# Mutating a nanobody against a CHRD domain-containing protein

The target is a CHRD domain-containing protein from a Solirubrobacterales bacterium.

Target sequence: MPSRTYSVKMTGKAETPTGAPNGSASAVVTLHGKTDQVCWRFKNLKGVTDPTYAHIHKGASGTSGNIVVALSTGLNFLTKGCVASSSTLIKAIEANPHSYYVNIHSKKYTGGAVRAQL

Starting nanobody, numbered sequentially along the chain: QVQLAESGGGLVQPGGSLRLSCSASGGLFDSYYMGWYRQAPGKQRELVASIITGEYASTNYADSVKGRFTISRDNVEKRVYLEMNNLKPEDTAVYYCNAFRGDRPYWGQGTQVTVSS

Modelled complex:
Amino acid sequence: MPSRTYSVKMTGKAETPTGAPNGSASAVVTLHGKTDQVCWRFKNLKGVTDPTYAHIHKGASGTSGNIVVALSTGLNFLTKGCVASSSTLIKAIEANPHSYYVNIHSKKYTGGAVRAQL
Amino acid sequence: QVQLAESGGGLVQPGGSLRLSCSASGGLFDSYYMGWYRQAPGKQRELVASIITGEYASTNYADSVKGRFTISRDNVEKRVYLEMNNLKPEDTAVYYCNAFRGDRPYWGQGTQVTVSS
């Protein structure tokens, strides 16, 4: 199966509770079903001071959900990378991407600074 | 109340082994993500190993510890472990457990691991 790529624009208003008021970023999330990897790249971070973590969560728009992929971890924020995941999760995201979101946390917005559904 | 507590650190010779334990209270054990981090003097805190539990379980390791360290979760004892084998002087650091309650991250106070002859 070919990989699937989701290009999304993240905002603070998409977070629950609301994140950074002027926060934005672009995210590219690529699911590699053959190798069971999730890869990401963030670009154009604006208004996201001191980013800390980035995750993919399972949750509909307007809700907060559980972490299903840890992208950037710790205080050494990574704007790109790849992590191991499972074929089960990758298939679940491909089947219903709008039930999952990518977000970036920051020191000020610990619950999430910017977010976008996939 | 809402707390992570690390234990199991100590002084060990190169090539030795240690098992770190993280206990979680106040709902933190229900976190889908738990991670072990470390911080050596003068360095930034770095990820060592992480575990995602539930329907889409997975583990990840820093390249520097792959094959030597194992993260695991014990649902009976409600602990997350880091088994460290073939320890090297560069593994010397304070080791921290991390988990989330909702979207809020929590950290323990850390446990010291010192690898020296």
């Amino acid at each position: 199966m070919p990989s699937r790529t989701y290009s999304v624009k993240m905002t603070g208003k998409a977070e629950t509770p609301t994140g950074a008021p002027n926060g934005s970023a672009s995210a590219v999330v690529t699911l590699h079903g053959k190798t069971d990897q999730v890869c990401w790249r963030f670009k154009n971070l604006k208004g996201v001071t001191d980013p800390t973590y980035a995750h993919i969560h399972k949750g509909a728009s307007g809700t907060s959900g559980n972490i299903v992929v840890a992208l950037s971890t710790g205080l050494n924020f990574l704007t790109k990378g790849c992590v191991a995941s499972s074929s089960t999760l990758i298939k679940a995201i491909e089947a219903n991407p709008h039930s999952y979101y990518v977000n970036i946390h920051s020191k000020k917005y610990t619950g999430g600074a910017v977010r976008a559904q996939l | 109340q809402v707390q992570l507590a690390e234990s199991g650190g100590g002084l060990v010779q190169p090539g030795g082994s240690l098992r770190l334990s993280c206990s979680a209270s106040g709902g933190l054990f229900d976190s889908y993500y738990m991670g072990w981090y470390r911080q050596a003097p003068g360095k930034q805190r770095e990820l060592v190993a992480s575990i995602i539990t539930g329907e889409y379980a997975s583990t990840n390791y820093a390249d520097s510890v792959k094959g030597r360290f194992t993260i695991s979760r014990d649902n009976v004892e409600k602990r997350v472990y880091l088994e460290m084998n073939n320890l090297k002087p560069e593994d010397t650091a304070v080791y921290y457990c991390n988990a989330f309650r909702g979207d809020r991250p929590y950290w323990g106070q850390g446990t010291q691991v010192t690898v020296s002859s």

None of these binders has been made or assayed, so all structures and binding effects are computed predictions.

## The binder's loops along the target's strands and helix

Step 1. The binder's Y33, in CDR1, lies against the target's I67, A70 and T73, while its F100, in CDR3, meets the target's Y53, H55 and I67. What follows from Y33->I with F100->L?

Result: A predicted loss, so the starting sequence remains the working design. I33 only grazes the target's I67 and A70, and L100 its H55 and I67. Aliphatic chains probably cover less surface than the rings, though neither mutation can be blamed individually.

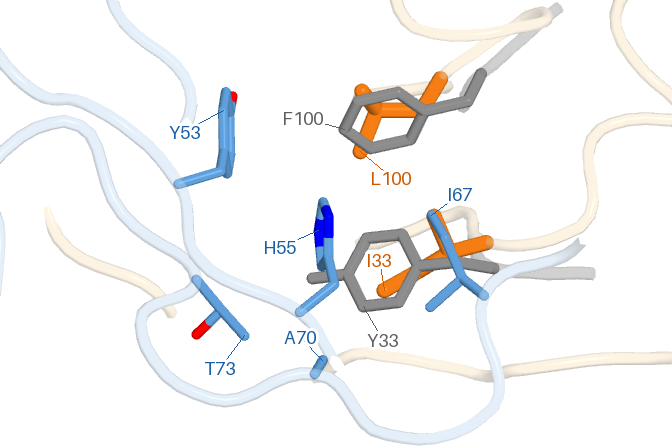
Y33->I and F100->L beside target Y53, H55, I67, A70 and T73, with old side chains gray, new ones orange and target residues blue. Throughout, dashed lines are the polar contacts of just the one model drawn; only those that persist from model to model count as bonds in the text.

Step 2. In CDR2, Y56 rests on the target's helix at T88, L89 and A92, and A57 brushes target S86. How do Y56->E and A57->S fare together?

Result: The variant is predicted to bind far more weakly and cannot be placed reliably on the target. A charge against the largely nonpolar helix patch is a plausible cause, although A57->S may contribute.

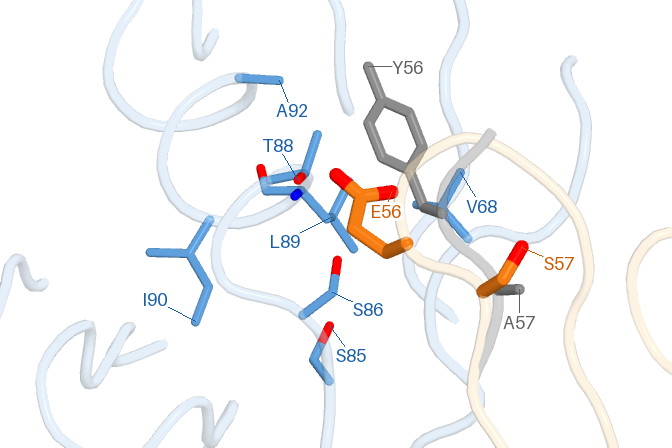
Y56->E and A57->S, laid onto the earlier pose, near target S86, T88, L89 and A92.

Step 3. CDR1's Y32 leans on target N66, and CDR2's S58 skims target A84 and S85. What do Y32->W and S58->G do?

Result: A large predicted loss. The binder shifts: W32 lies along target I67, V68 and V69, G58 makes no lasting contact, and the binder's Y33 loses target I67 and A70. The bigger ring may displace the binder, or glycine may loosen CDR2.

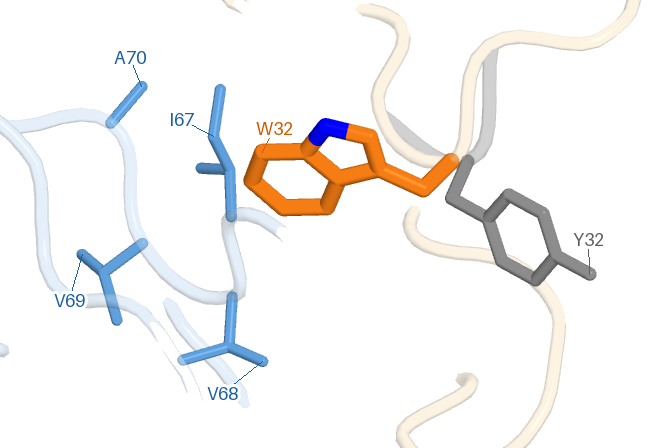
Y32->W, with the old binder laid onto the new pose, beside target I67, V68, V69 and A70.

Step 4. I52, in CDR2, sits against target V69, and R104, in CDR3, lightly touches target T110. What is the effect of I52->D with R104->Q?

Result: Predicted binding falls sharply, and no dependable pose emerges. Burying aspartate against valine would strip water from a charge without offering it a partner, making I52->D the likelier culprit.

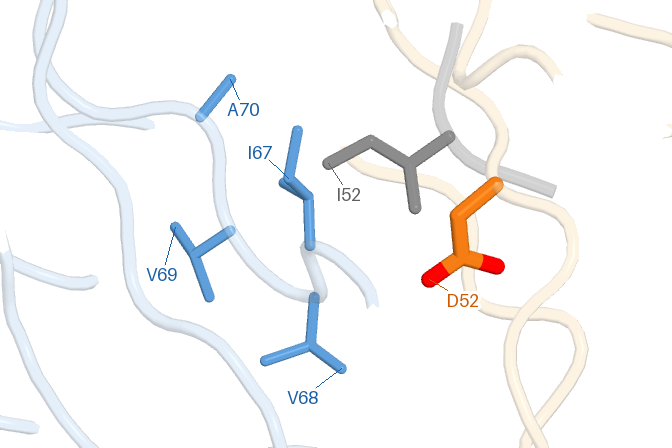
I52->D beside target I67, V68, V69 and A70.

Step 5. The binder's Y32 contacts target N66. What happens with Y32->R alone?

Result: This binder is predicted to bind more weakly, and the working design is still the starting one. R32 also reaches target N66, so the contacts do not explain the loss.

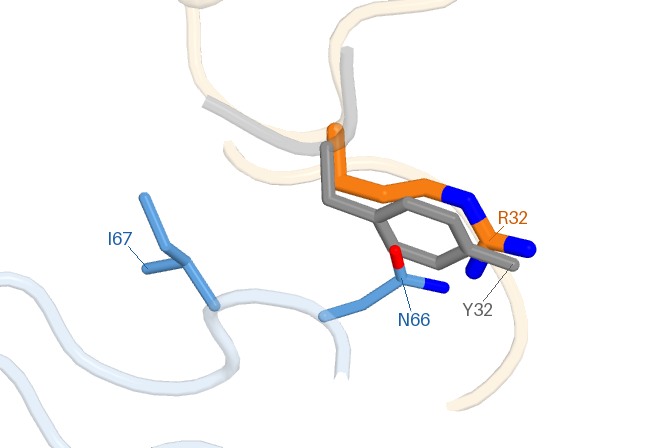
Y32->R beside target N66 and I67.

## CDR3 and the target's loops

Step 6. The binder's A57 and R104 make only glancing contact, with target S86 and T110 respectively. How does A57->P with R104->E compare?

Result: A predicted gain, and both mutations enter the working design. E104 nestles against target T110 and hydrogen-bonds to it and to the backbone of G111, while P57 has no consistent contact. Glutamate probably suits this loop because it accepts hydrogen bonds, but proline could also help by stiffening CDR2.

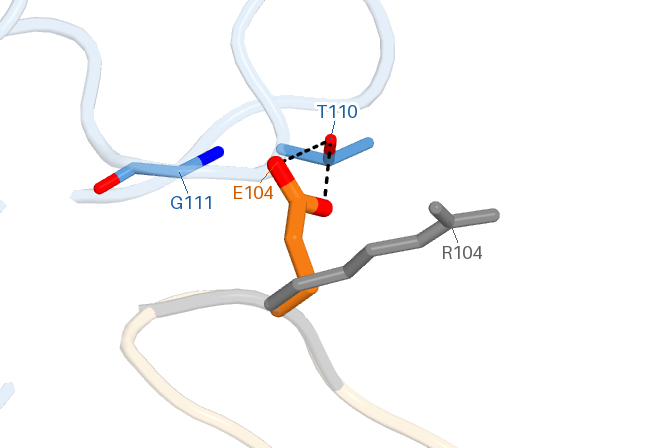
R104->E beside target T110 and G111.

Step 7. The binder's S58 now has no regular partner, while CDR3's D103 hydrogen-bonds to target S64 and touches G111. What comes of S58->T with D103->N?

Result: The pair is predicted to bind more tightly and is carried forward. T58 brushes target A84 and S85, and N103 keeps the old contacts while adding a hydrogen bond to the target's G111 backbone. In the starting design D103 lay near the target's negative E15, so a neutral amide may relieve repulsion, though this step cannot apportion the credit.

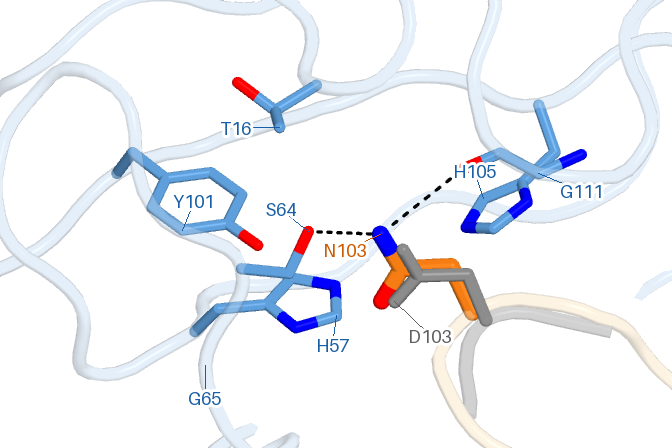
D103->N among target T16, S64, H105 and G111.

## Around the target's N66, V68, V69 and Y53

Step 8. In the working design, I52 covers target V68 and V69. What does I52->G do?

Result: The predicted loss is large, with no trustworthy pose. Glycine has no side chain to cover the valines, which suggests that this hydrophobic contact anchors the binder.

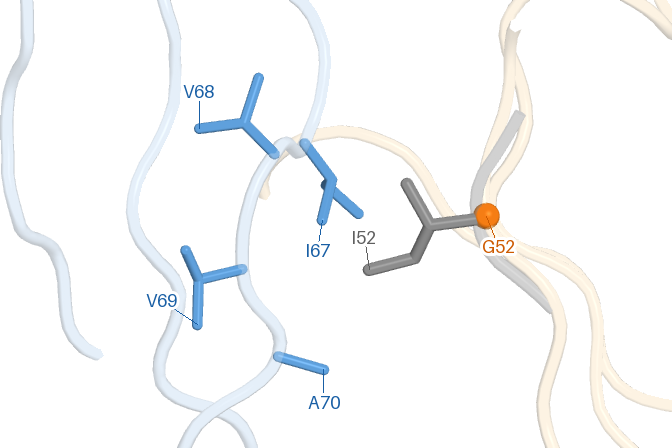
I52->G, laid onto the earlier pose, beside target I67, V68, V69 and A70.

Step 9. The binder's Y32 now both touches and hydrogen-bonds to target N66. How does Y32->E fare?

Result: Weaker binding is predicted. E32 keeps both interactions, so the contacts give no explanation. Since arginine also lost ground, this position may disfavor charge of either sign.

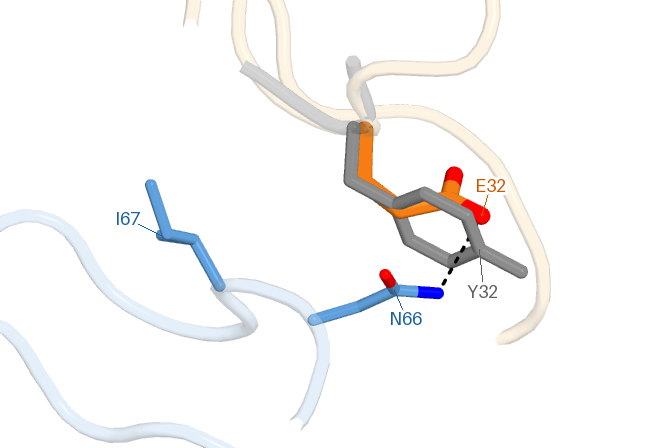
Y32->E beside target N66 and I67.

Step 10. N98, in CDR3, hydrogen-bonds to target Y53. What follows from N98->F?

Result: A predicted loss. F98 finds no stable partner, and the binder's I52 slips off target V68. Phenylalanine cannot replace the amide's hydrogen bond, and its bulk may disturb nearby contacts.

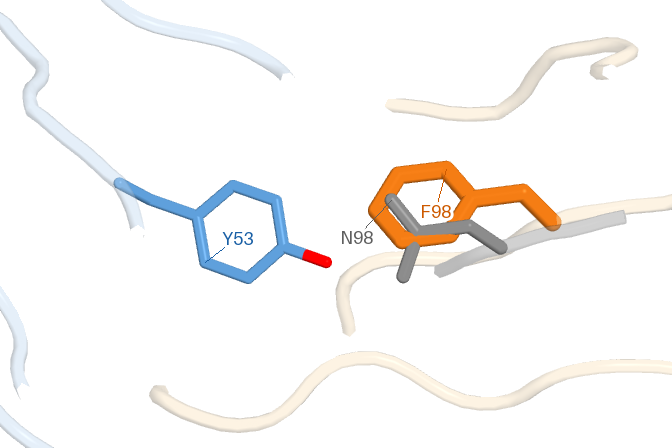
N98->F beside target Y53.

Step 11. The binder's I52 spans target V68 and V69, and its E104 holds target T110 and the G111 backbone. What happens with I52->V and E104->D?

Result: The variant is predicted to bind more weakly. V52 reaches only target V68, and D104 retains only the hydrogen bond to target T110. Each side chain is a carbon shorter, and lost reach at either could account for the drop.

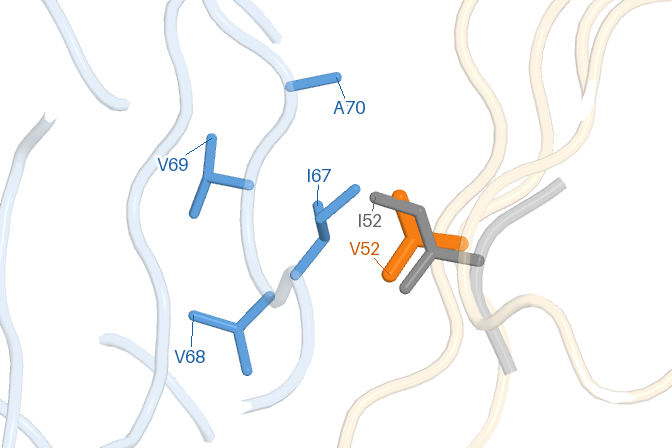
I52->V beside target I67, V68, V69 and A70.

Step 12. The binder's Y32 still lies against target N66 and hydrogen-bonds to it. What is the effect of Y32->A?

Result: Tighter binding is predicted, and A32 joins the working design. It touches target N66 without the hydrogen bond, and the binder's N103 loses its bond to target G111, so the contacts do not account for the gain. A small, neutral residue may simply fit better than the large or charged ones tried.

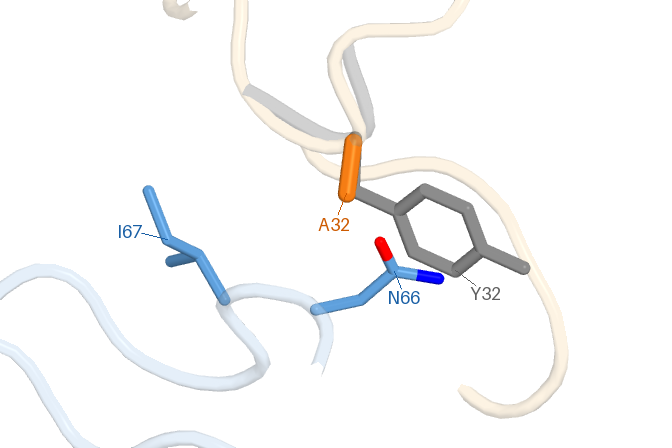
Y32->A beside target N66 and I67.

## The target's aromatic patch and helix

Step 13. The binder's F100 sits against target Y53, H55 and I67. How does F100->M compare?

Result: A predicted loss. M100 keeps target Y53 and I67 but misses H55, and the hydrogen bond from binder N98 to target Y53 disappears. A flat ring probably fits these aromatic neighbors better than a flexible chain.

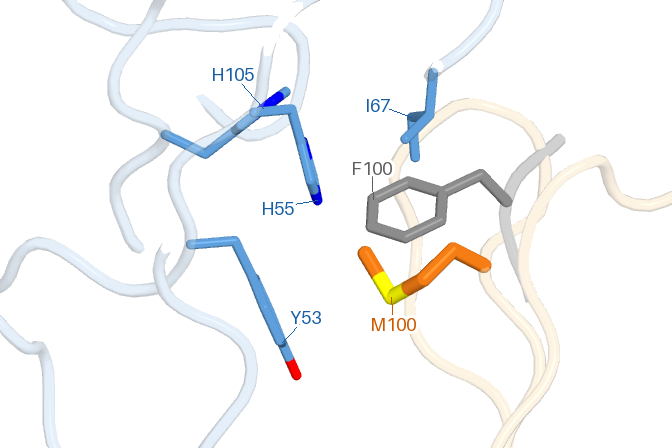
F100->M beside target Y53, H55, I67 and H105.

Step 14. The binder's Y56 lies on target T88, L89 and A92. What does Y56->W do?

Result: Predicted binding is about the same, and the working design keeps tyrosine. W56 holds the helix and also reaches target K58, V68 and Y100. Either ring seems to cover the helix adequately, and the extra contacts bring no evident benefit.

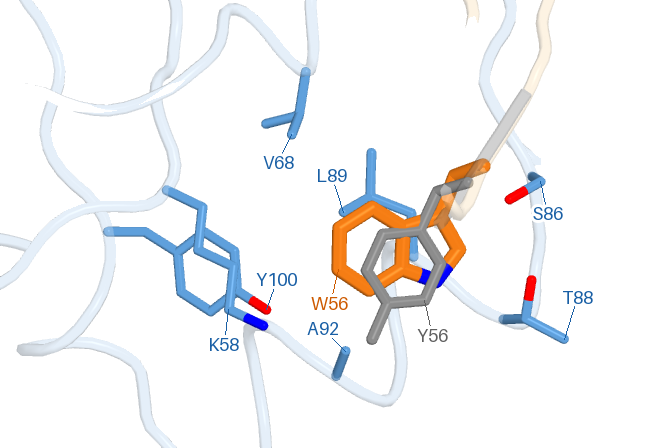
Y56->W among target K58, V68, T88, L89, A92 and Y100.

Step 15. P105, in CDR3, rests against target Y53 and T110. What comes of P105->Y?

Result: The mutant is predicted to bind more weakly. Y105 touches target Y53 and H55 and hydrogen-bonds to H55, but leaves T110. The binder's N98 and F100 both lose target Y53, suggesting that the ring unsettles its neighbors.

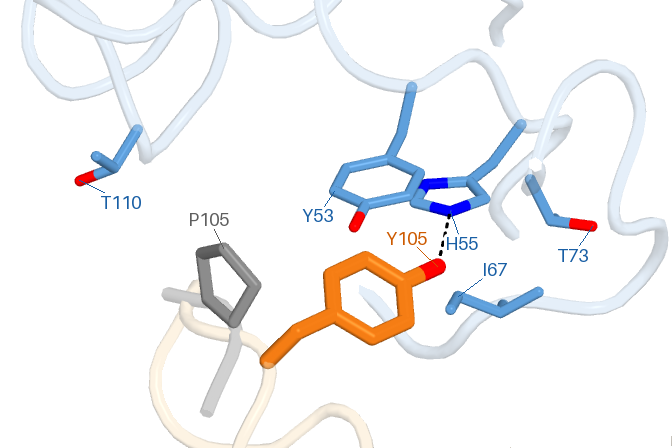
P105->Y beside target Y53, H55, I67 and T110.

Step 16. The binder's F100 meets target Y53, H55 and I67, and its P105 meets target Y53 and T110. How do F100->V and P105->F fare together?

Result: A predicted loss. V100 reaches only target I67, while F105 contacts target Y53, H55 and H105. The binder's N98, N103 and E104 lose their hydrogen bonds to target Y53, S64 and T110 respectively, so moving the ring along CDR3 appears to upset the loop's fit.

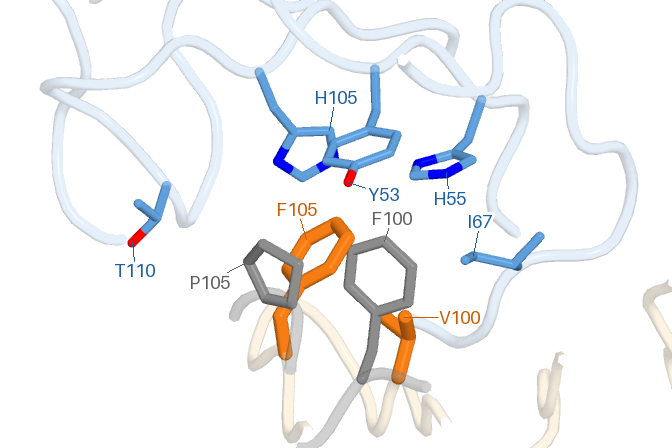
F100->V and P105->F beside target Y53, H55, I67, H105 and T110.

Step 17. With the binder's P105 lying against target Y53 and T110, what follows from P105->A?

Result: Much weaker binding is predicted. A105 keeps only target Y53, binder N98 loses its hydrogen bond there, and binder N103 loses those to target T16 and S64. Since small and large replacements both fare worse, proline's rigid backbone probably holds CDR3 in shape.

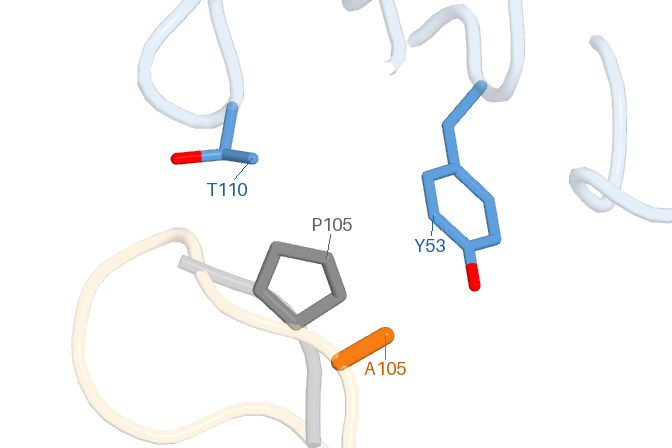
P105->A beside target Y53 and T110.

## CDR2 beside the target's S85 and V69

Step 18. The binder's T58 touches target S85. What is the effect of T58->S?

Result: Predicted binding is essentially unchanged, and T58 stays. S58 makes no persistent contact, so this touch seems dispensable. That points to D103->N as the likelier source of the predicted gain in step 7.

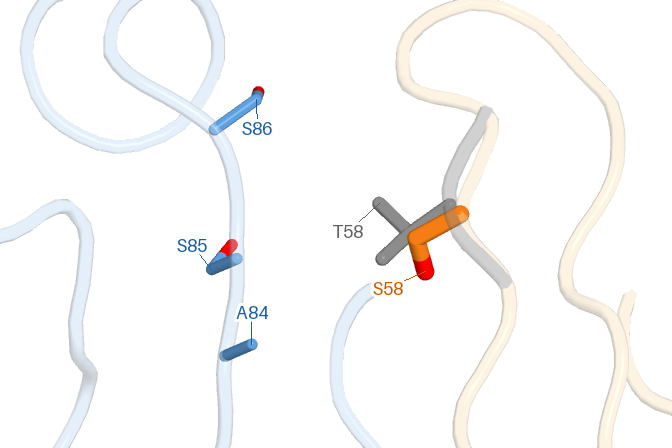
T58->S beside target A84, S85 and S86.

Step 19. The binder's I52 lies across target V68 and V69. What happens with I52->V alone?

Result: A predicted loss. V52 keeps target V68 but not V69, suggesting that isoleucine's extra carbon is needed to span both. This mutation could explain step 11 by itself, leaving the effect of E104->D uncertain.

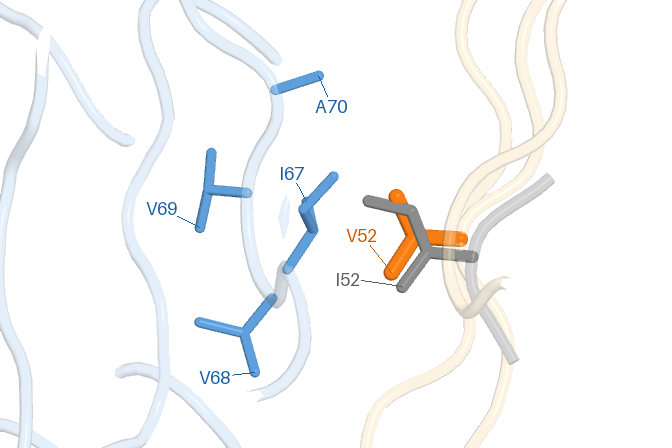
I52->V beside target I67, V68, V69 and A70.

## The whole interface

The best design is the working design from step 12, carrying Y32->A, A57->P, S58->T, D103->N and R104->E. It is predicted to bind far more tightly than the starting nanobody, and its interface is modelled with confidence.

Final sequence: QVQLAESGGGLVQPGGSLRLSCSASGGLFDSAYMGWYRQAPGKQRELVASIITGEYPTTNYADSVKGRFTISRDNVEKRVYLEMNNLKPEDTAVYYCNAFRGNEPYWGQGTQVTVSS

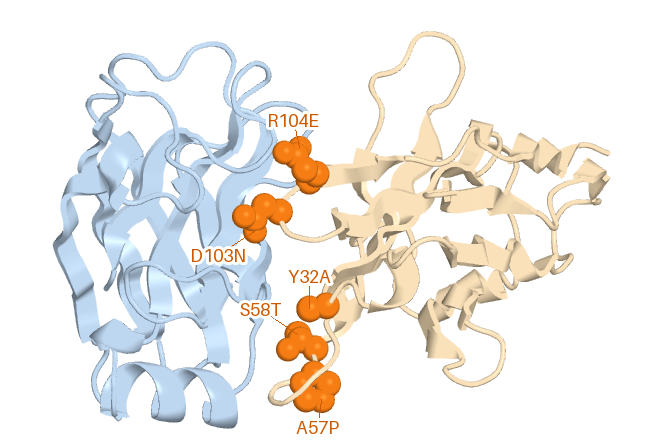
The final complex, with the target pale blue, the binder pale orange and side chains that differ from the start as orange spheres.

The predictions favor a binder that covers the target's nonpolar and aromatic patches closely. That means isoleucine at binder position 52 across target V68 and V69, tyrosine or tryptophan at 56 on the helix, and phenylalanine at 100 against target Y53, H55 and I67. The binder's Y33 also covers target I67 and A70, though it was never changed alone.

In CDR3, they favor proline at 105 and well-placed hydrogen-bonding groups: N98 for target Y53, a neutral N103 for target S64 and the T16 backbone, and E104 for target T110 and the G111 backbone. Binder position 32 does best small and uncharged, while 58 accepts serine or threonine.

The predictions argue against shortening binder residue 52, putting charge at 32 or against the hydrophobic patches, removing the ring at 100, and replacing N98 or P105. Extra contacts offer little when they cost the hydrogen bonds that seat CDR3.